Scientist: The target is a Pseudomonas PqqD family chaperone of lasso peptide biosynthesis, possibly a single domain of it: MSEITLSTHLSRVPDLIATEMDGDLVMMSIEKGQYFGIGGIGSRVWTLLETPMSIADLARIILQEYEVDEVTCQADLLTFAQDLLDHGVVRAS

The starting nanobody, numbered sequentially along its chain, is: DVQLQASGGGSVQAGGSLRLSCVASQNVFGRGAAGWYRQVPGSQRERVALIFGSRTSYAGSVEGRFTISRDNAKNSIYLQMNNLKPEDSAVYYCRAEAFYSYWGQGTQVTVSS

Where do they meet?

Colleague: The target offers a hydrophobic patch around Ile41, Val45, Leu77 and Phe80, the acidic residues Asp24, Asp76 and Asp83, and a loop carrying Glu65, Tyr66 and Glu67. The binder's CDR3 covers the patch, CDR2 meets the loop, and CDR1 reaches Asp76. All structures and outcomes here are model predictions, and experiments might show something different.

Scientist: What does glycine 53 to tyrosine do in CDR2?

Colleague: The predicted effect is negative. The glycine only grazes the target's Glu67, and with tyrosine no reliable pose emerges. There may be too little room for a ring.

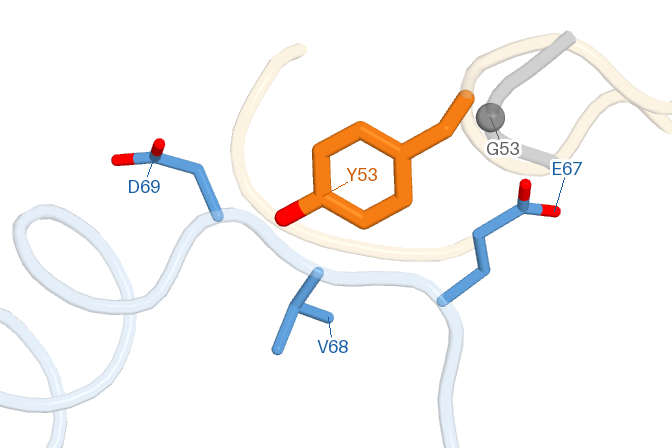
Glycine 53 to tyrosine near the target's Glu67, Val68 and Asp69, with the old residue gray, the new one orange and target residues blue. Here and below, any dashes link polar atoms that lie close in one sampled model; some don't hold up in repeat predictions, and the text doesn't count them.

Scientist: And arginine 95 to alanine, in CDR3?

Colleague: That also has a negative predicted effect. Arginine forms a salt bridge with the target's Asp24, which alanine cannot supply, and the variant's placement becomes uncertain.

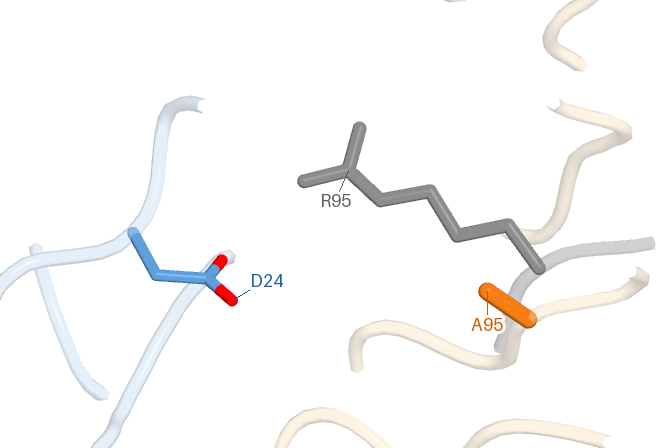
Arginine 95 to alanine beside the target's Asp24.

Scientist: What about phenylalanine 99 to asparagine, in the same loop?

Colleague: It comes out negative in the predictions. The ring nestles among the target's Ile41, Gly42, Val45, Asp76, Leu77 and Phe80. Small, polar asparagine presumably cannot fill that greasy space, and no convincing complex is found.

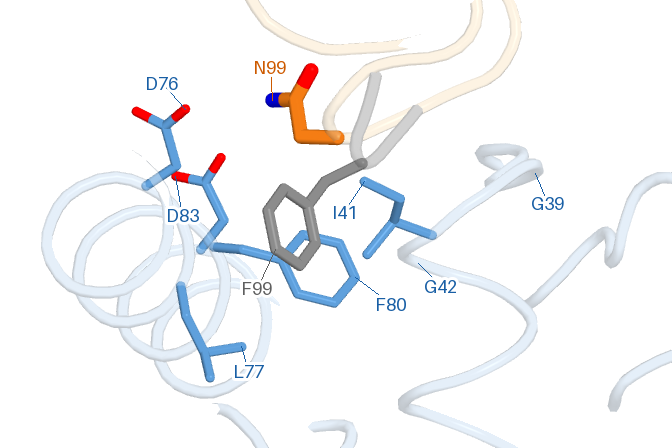
Phenylalanine 99 to asparagine, laid onto the earlier design's pose, near the target's Ile41, Leu77 and Phe80.

Scientist: How about glycine 30 to asparagine in CDR1, together with arginine 95 to lysine?

Colleague: The predicted effect is positive, making this variant the incumbent. Asn30 brushes the target's Val68, where glycine had no lasting contact. Lys95 preserves the salt bridge to the target's Asp24, which also gains a hydrogen bond from the binder's Trp103. Since the substitutions arrive together, neither can take the credit.

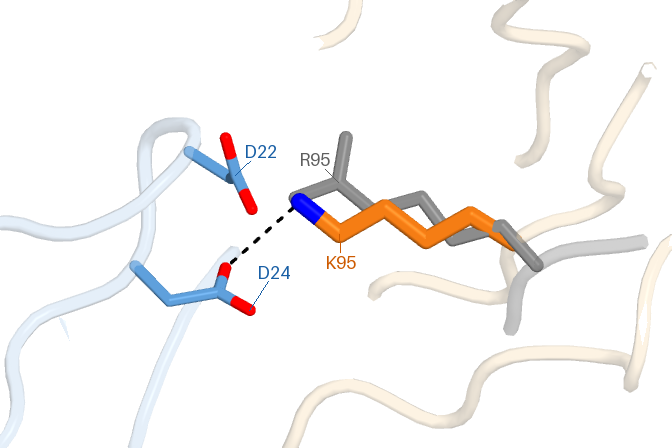
Arginine 95 to lysine near the target's Asp22 and Asp24.

Scientist: What happens with phenylalanine 52 to lysine, in CDR2?

Colleague: A positive effect is predicted, and lysine is carried forward. Both side chains rest against the target's Tyr66, so the contacts don't explain the gain. A more polar residue may simply suit this acidic loop.

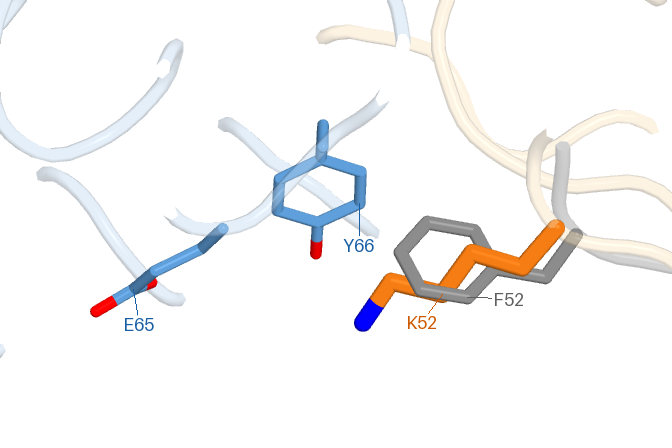
Phenylalanine 52 to lysine beside the target's Glu65 and Tyr66.

Scientist: And tyrosine 100 to threonine, in CDR3?

Colleague: Against the incumbent, its predicted effect is negative. Tyrosine lies against the target's Ile38 and Phe80 and hydrogen-bonds to Asp83, whereas threonine only skims Gly39. The binder's Glu97 and Phe99 pick up contacts, but these apparently cannot replace the ring and its long reach.

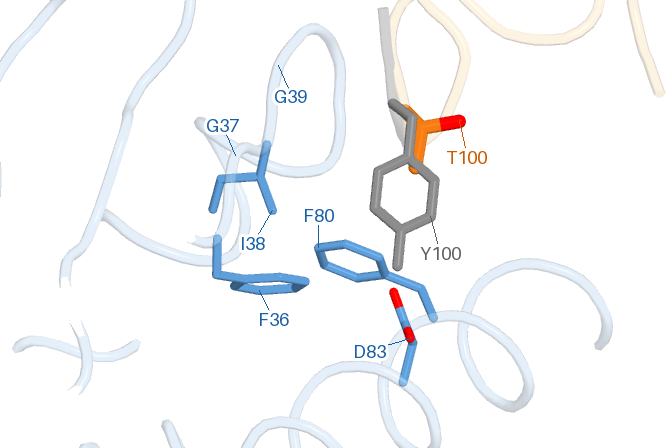
Tyrosine 100 to threonine near the target's Ile38, Gly39, Phe80 and Asp83.

Scientist: What does arginine 55 to tyrosine do in CDR2?

Colleague: The predicted effect is about neutral, so arginine stays. Its salt bridge to the target's Glu67 disappears and tyrosine finds no stable partner, while the binder's Glu97 settles against the target's Gly40. That bridge seems dispensable here.

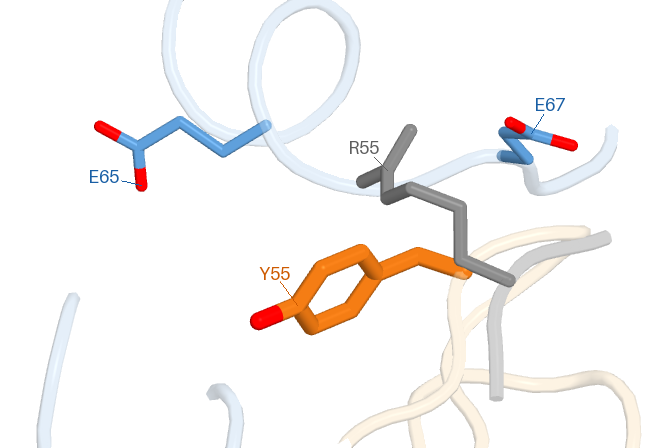
Arginine 55 to tyrosine near the target's Glu65 and Glu67.

Scientist: How does arginine 31 to isoleucine fare in CDR1?

Colleague: The prediction is for a negative effect. Arginine leans on the target's Thr72 and pairs with Asp76. Isoleucine touches Ile41, Val68 and Asp76, but that packing probably fails to repay the lost charge pair.

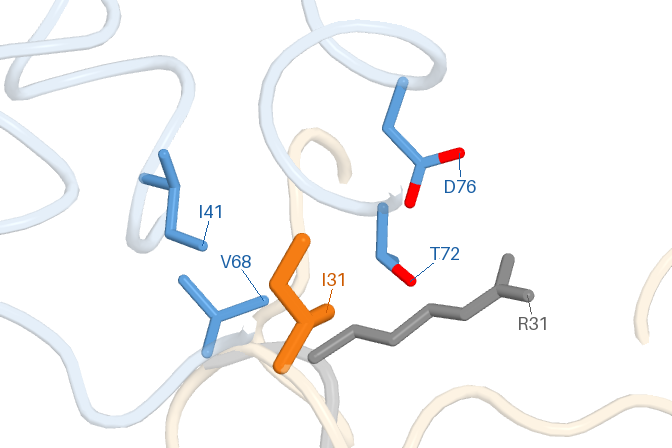
Arginine 31 to isoleucine among the target's Ile41, Val68, Thr72 and Asp76.

Scientist: And alanine 98 to histidine, in CDR3?

Colleague: This has a positive predicted effect and joins the incumbent. Histidine retains alanine's backbone hydrogen bond with the target's Ile41, while its ring both contacts and hydrogen-bonds to Asp76, a plausible source of the gain. The binder's Arg55 also bonds to the target's Glu65 backbone, and its Phe99 meets the target's Gly42.

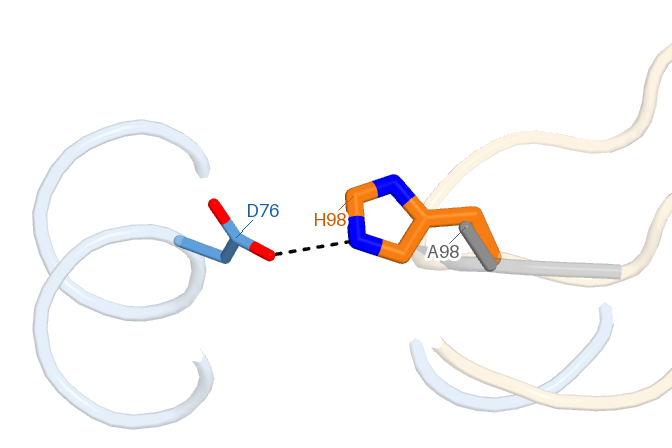
Alanine 98 to histidine beside the target's Asp76.

Scientist: What about tyrosine 100 to proline?

Colleague: Strongly negative is the predicted effect, with no dependable pose. Proline cannot reproduce tyrosine's contacts with the target's Ile38, Phe80 and Asp83, and its rigid backbone may distort CDR3 too.

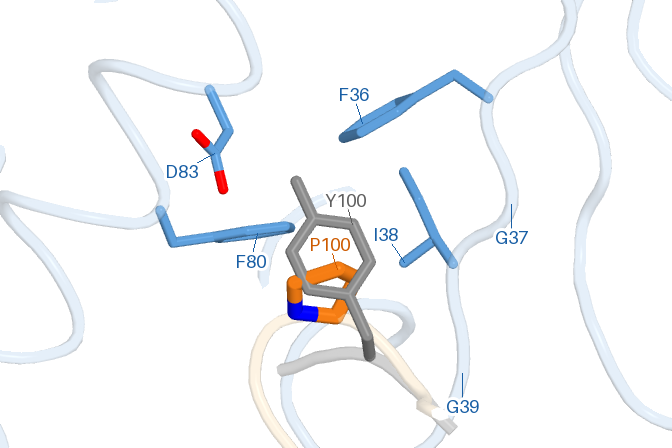
Tyrosine 100 to proline near the target's Ile38, Phe80 and Asp83.

Scientist: And alanine 33 to leucine, in CDR1?

Colleague: A large negative effect is predicted. Alanine just reaches the target's Tyr66, and with leucine the binder has no clear placement. What looks like spare room may be too tight for a branched side chain.

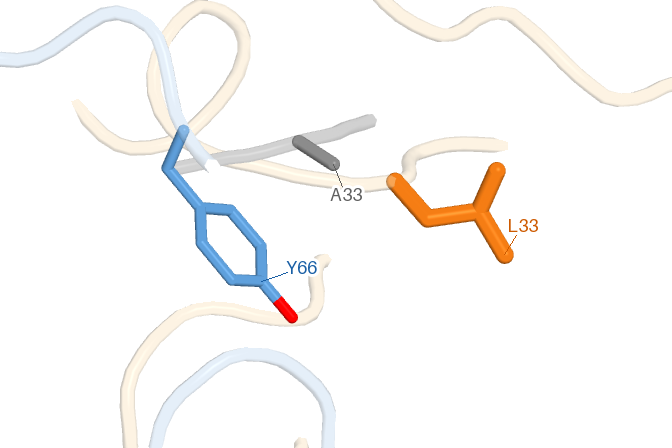
Alanine 33 to leucine beside the target's Tyr66.

Scientist: What follows from lysine 52 to asparagine?

Colleague: The predicted effect is positive, so asparagine enters the incumbent. Lysine by now hydrogen-bonds to the target's Glu65 backbone as well as touching Tyr66. Asparagine does both and also bonds to the Glu67 backbone, suggesting that polar fit matters more than charge. The binder's Ala33 closes onto the target's Tyr66, although the recent Arg55 and Phe99 gains lapse.

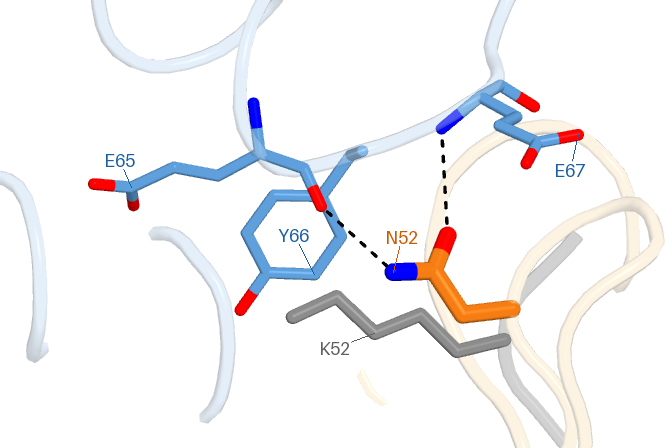
Lysine 52 to asparagine beside the target's Glu65, Tyr66 and Glu67.

Scientist: How about serine 101 to alanine, in CDR3?

Colleague: Essentially no effect is predicted, and serine remains. Its hydrogen bond to the target's Asp24 gives way to alanine's contact with Gly39, so the bond appears replaceable.

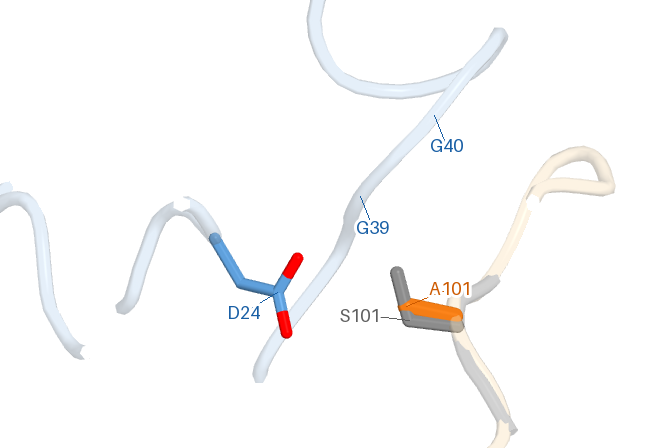
Serine 101 to alanine near the target's Asp24, Gly39 and Gly40.

Scientist: And arginine 55 to glycine?

Colleague: Here the predicted effect is sharply negative. The salt bridge to the target's Glu67 goes, and the pose becomes unreliable. Tyrosine gave up that bridge at no evident cost in an earlier incumbent, so glycine's flexibility may be the trouble, loosening CDR2.

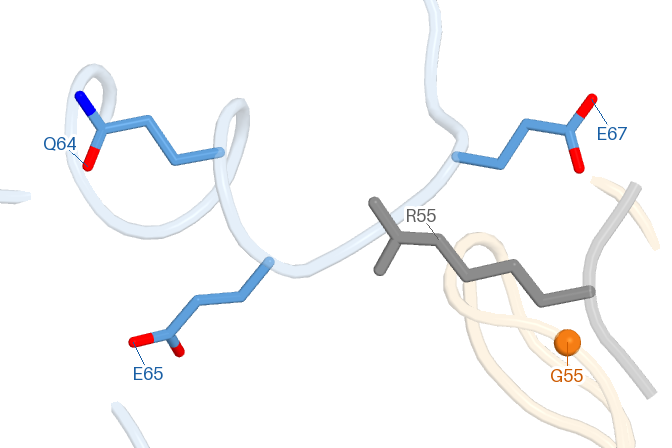
Arginine 55 to glycine near the target's Gln64, Glu65 and Glu67.

Scientist: What does glycine 53 to leucine do?

Colleague: It has a large negative effect in the predictions. Leucine presses on the target's Glu65, Tyr66 and Glu67, far beyond glycine's light touch, and the binder's Arg70 gains a salt bridge to Glu67. But the binder's Asn52, Ser54 and Arg55 all lose their bonds to that glutamate. As with tyrosine, bulk seems to disturb a close fit.

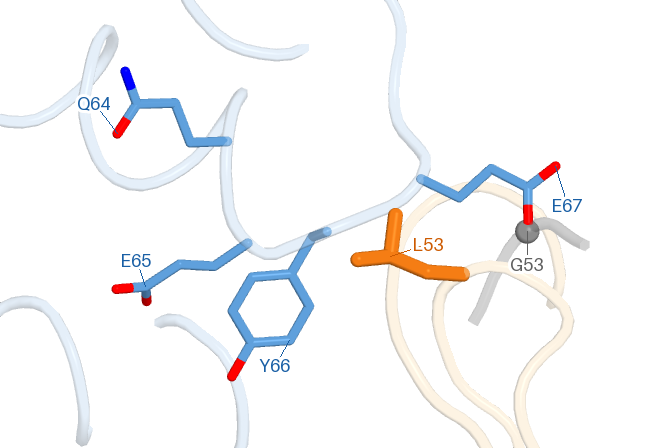
Glycine 53 to leucine beside the target's Glu65, Tyr66 and Glu67.

Scientist: And arginine 31 to tyrosine?

Colleague: The effect is predicted to be negative. Tyrosine contacts the target's Ile41, Tyr66 and Val68, but offers Asp76 a hydrogen bond in place of a salt bridge. The binder's Phe99 gains contacts, while its Ala33 and Asn52 lose hold of the target's Tyr66. Alongside isoleucine, this suggests that position 31 needs its charge.

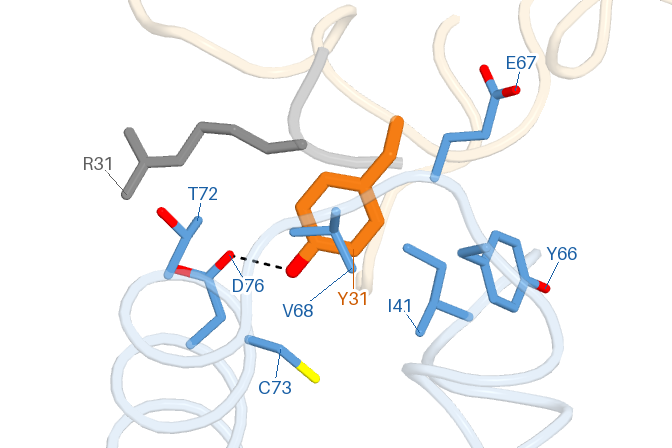
Arginine 31 to tyrosine among the target's Ile41, Tyr66, Val68 and Asp76.

Scientist: What about serine 101 to phenylalanine?

Colleague: Its predicted effect is heavily negative. The ring lies against the target's Asp24, Gly37 and Ile38, replacing serine's hydrogen bond. Despite new contacts elsewhere, the binder's His98 and Phe99 lose packing against the target's Asp76 and Val45, respectively. Since alanine is tolerated, size is the likely problem.

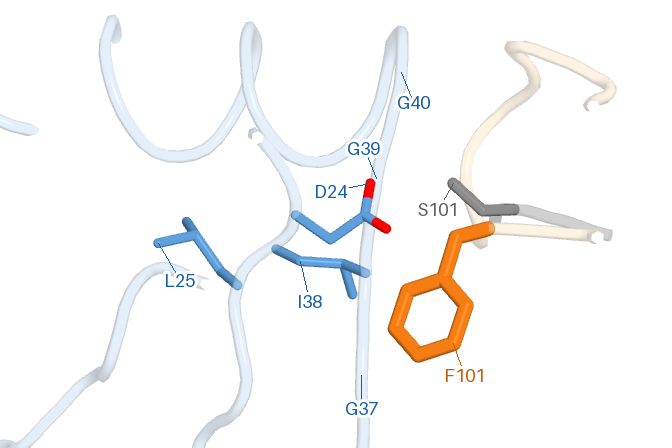
Serine 101 to phenylalanine near the target's Asp24, Gly37 and Ile38.

Scientist: And phenylalanine 99 to tryptophan?

Colleague: The predictions give a strongly negative effect. Tryptophan keeps phenylalanine's contacts and adds the target's Cys73, but the binder's His98 loses both its hydrogen bond and its packing with the target's Asp76. The larger ring may fit only by displacing its neighbor.

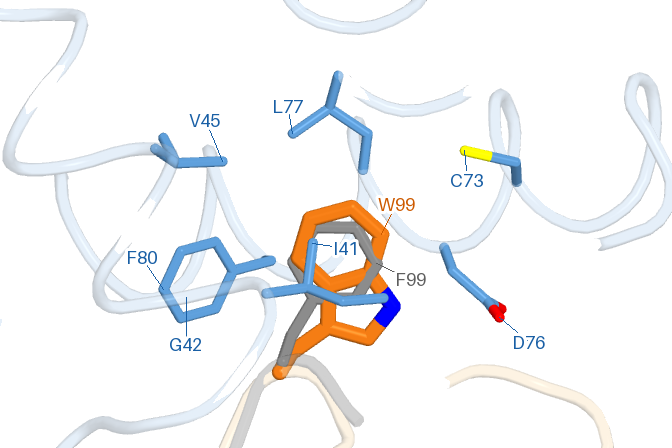
Phenylalanine 99 to tryptophan among the target's Ile41, Val45, Cys73, Asp76, Leu77 and Phe80.

Scientist: Which design is best overall?

Colleague: The one carrying glycine 30 to asparagine, phenylalanine 52 to asparagine, arginine 95 to lysine and alanine 98 to histidine. It is predicted to be far better than the start, with a confidently modelled interface: DVQLQASGGGSVQAGGSLRLSCVASQNVFNRGAAGWYRQVPGSQRERVALINGSRTSYAGSVEGRFTISRDNAKNSIYLQMNNLKPEDSAVYYCKAEHFYSYWGQGTQVTVSS

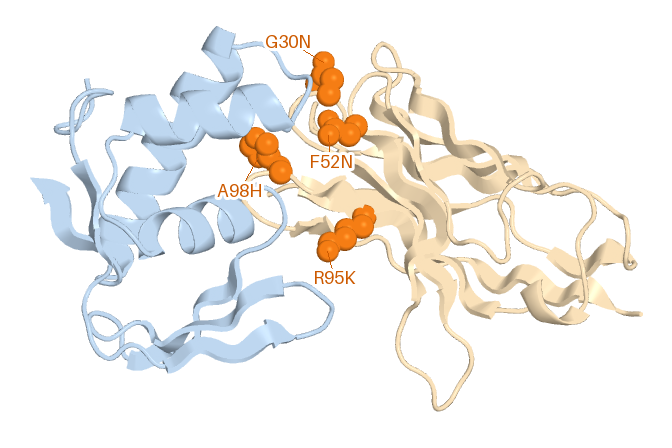
The final complex, with the target pale blue, the binder pale orange and side chains that differ from the start as orange spheres.

Scientist: So what does this target want from a binder?

Colleague: The predictions favor aromatic anchors of the right size in CDR3: Phe99 in the target's hydrophobic patch, and Tyr100 spanning the target's Ile38 and Phe80 to reach Asp83. Around them, they favor partners for the target's acids: a positive residue at binder position 95 for Asp24, and the binder's Arg31 and His98 for Asp76. In CDR2, they favor compact, polar Asn52, bonding to the target's loop backbone at Glu65 and Glu67.

They disfavor bulk at binder positions 33, 53 and 101, glycine at 55, uncharged replacements at 31, and shrinking either anchor or enlarging Phe99. Added contacts tend not to pay in these models when they cost the neighboring residues theirs.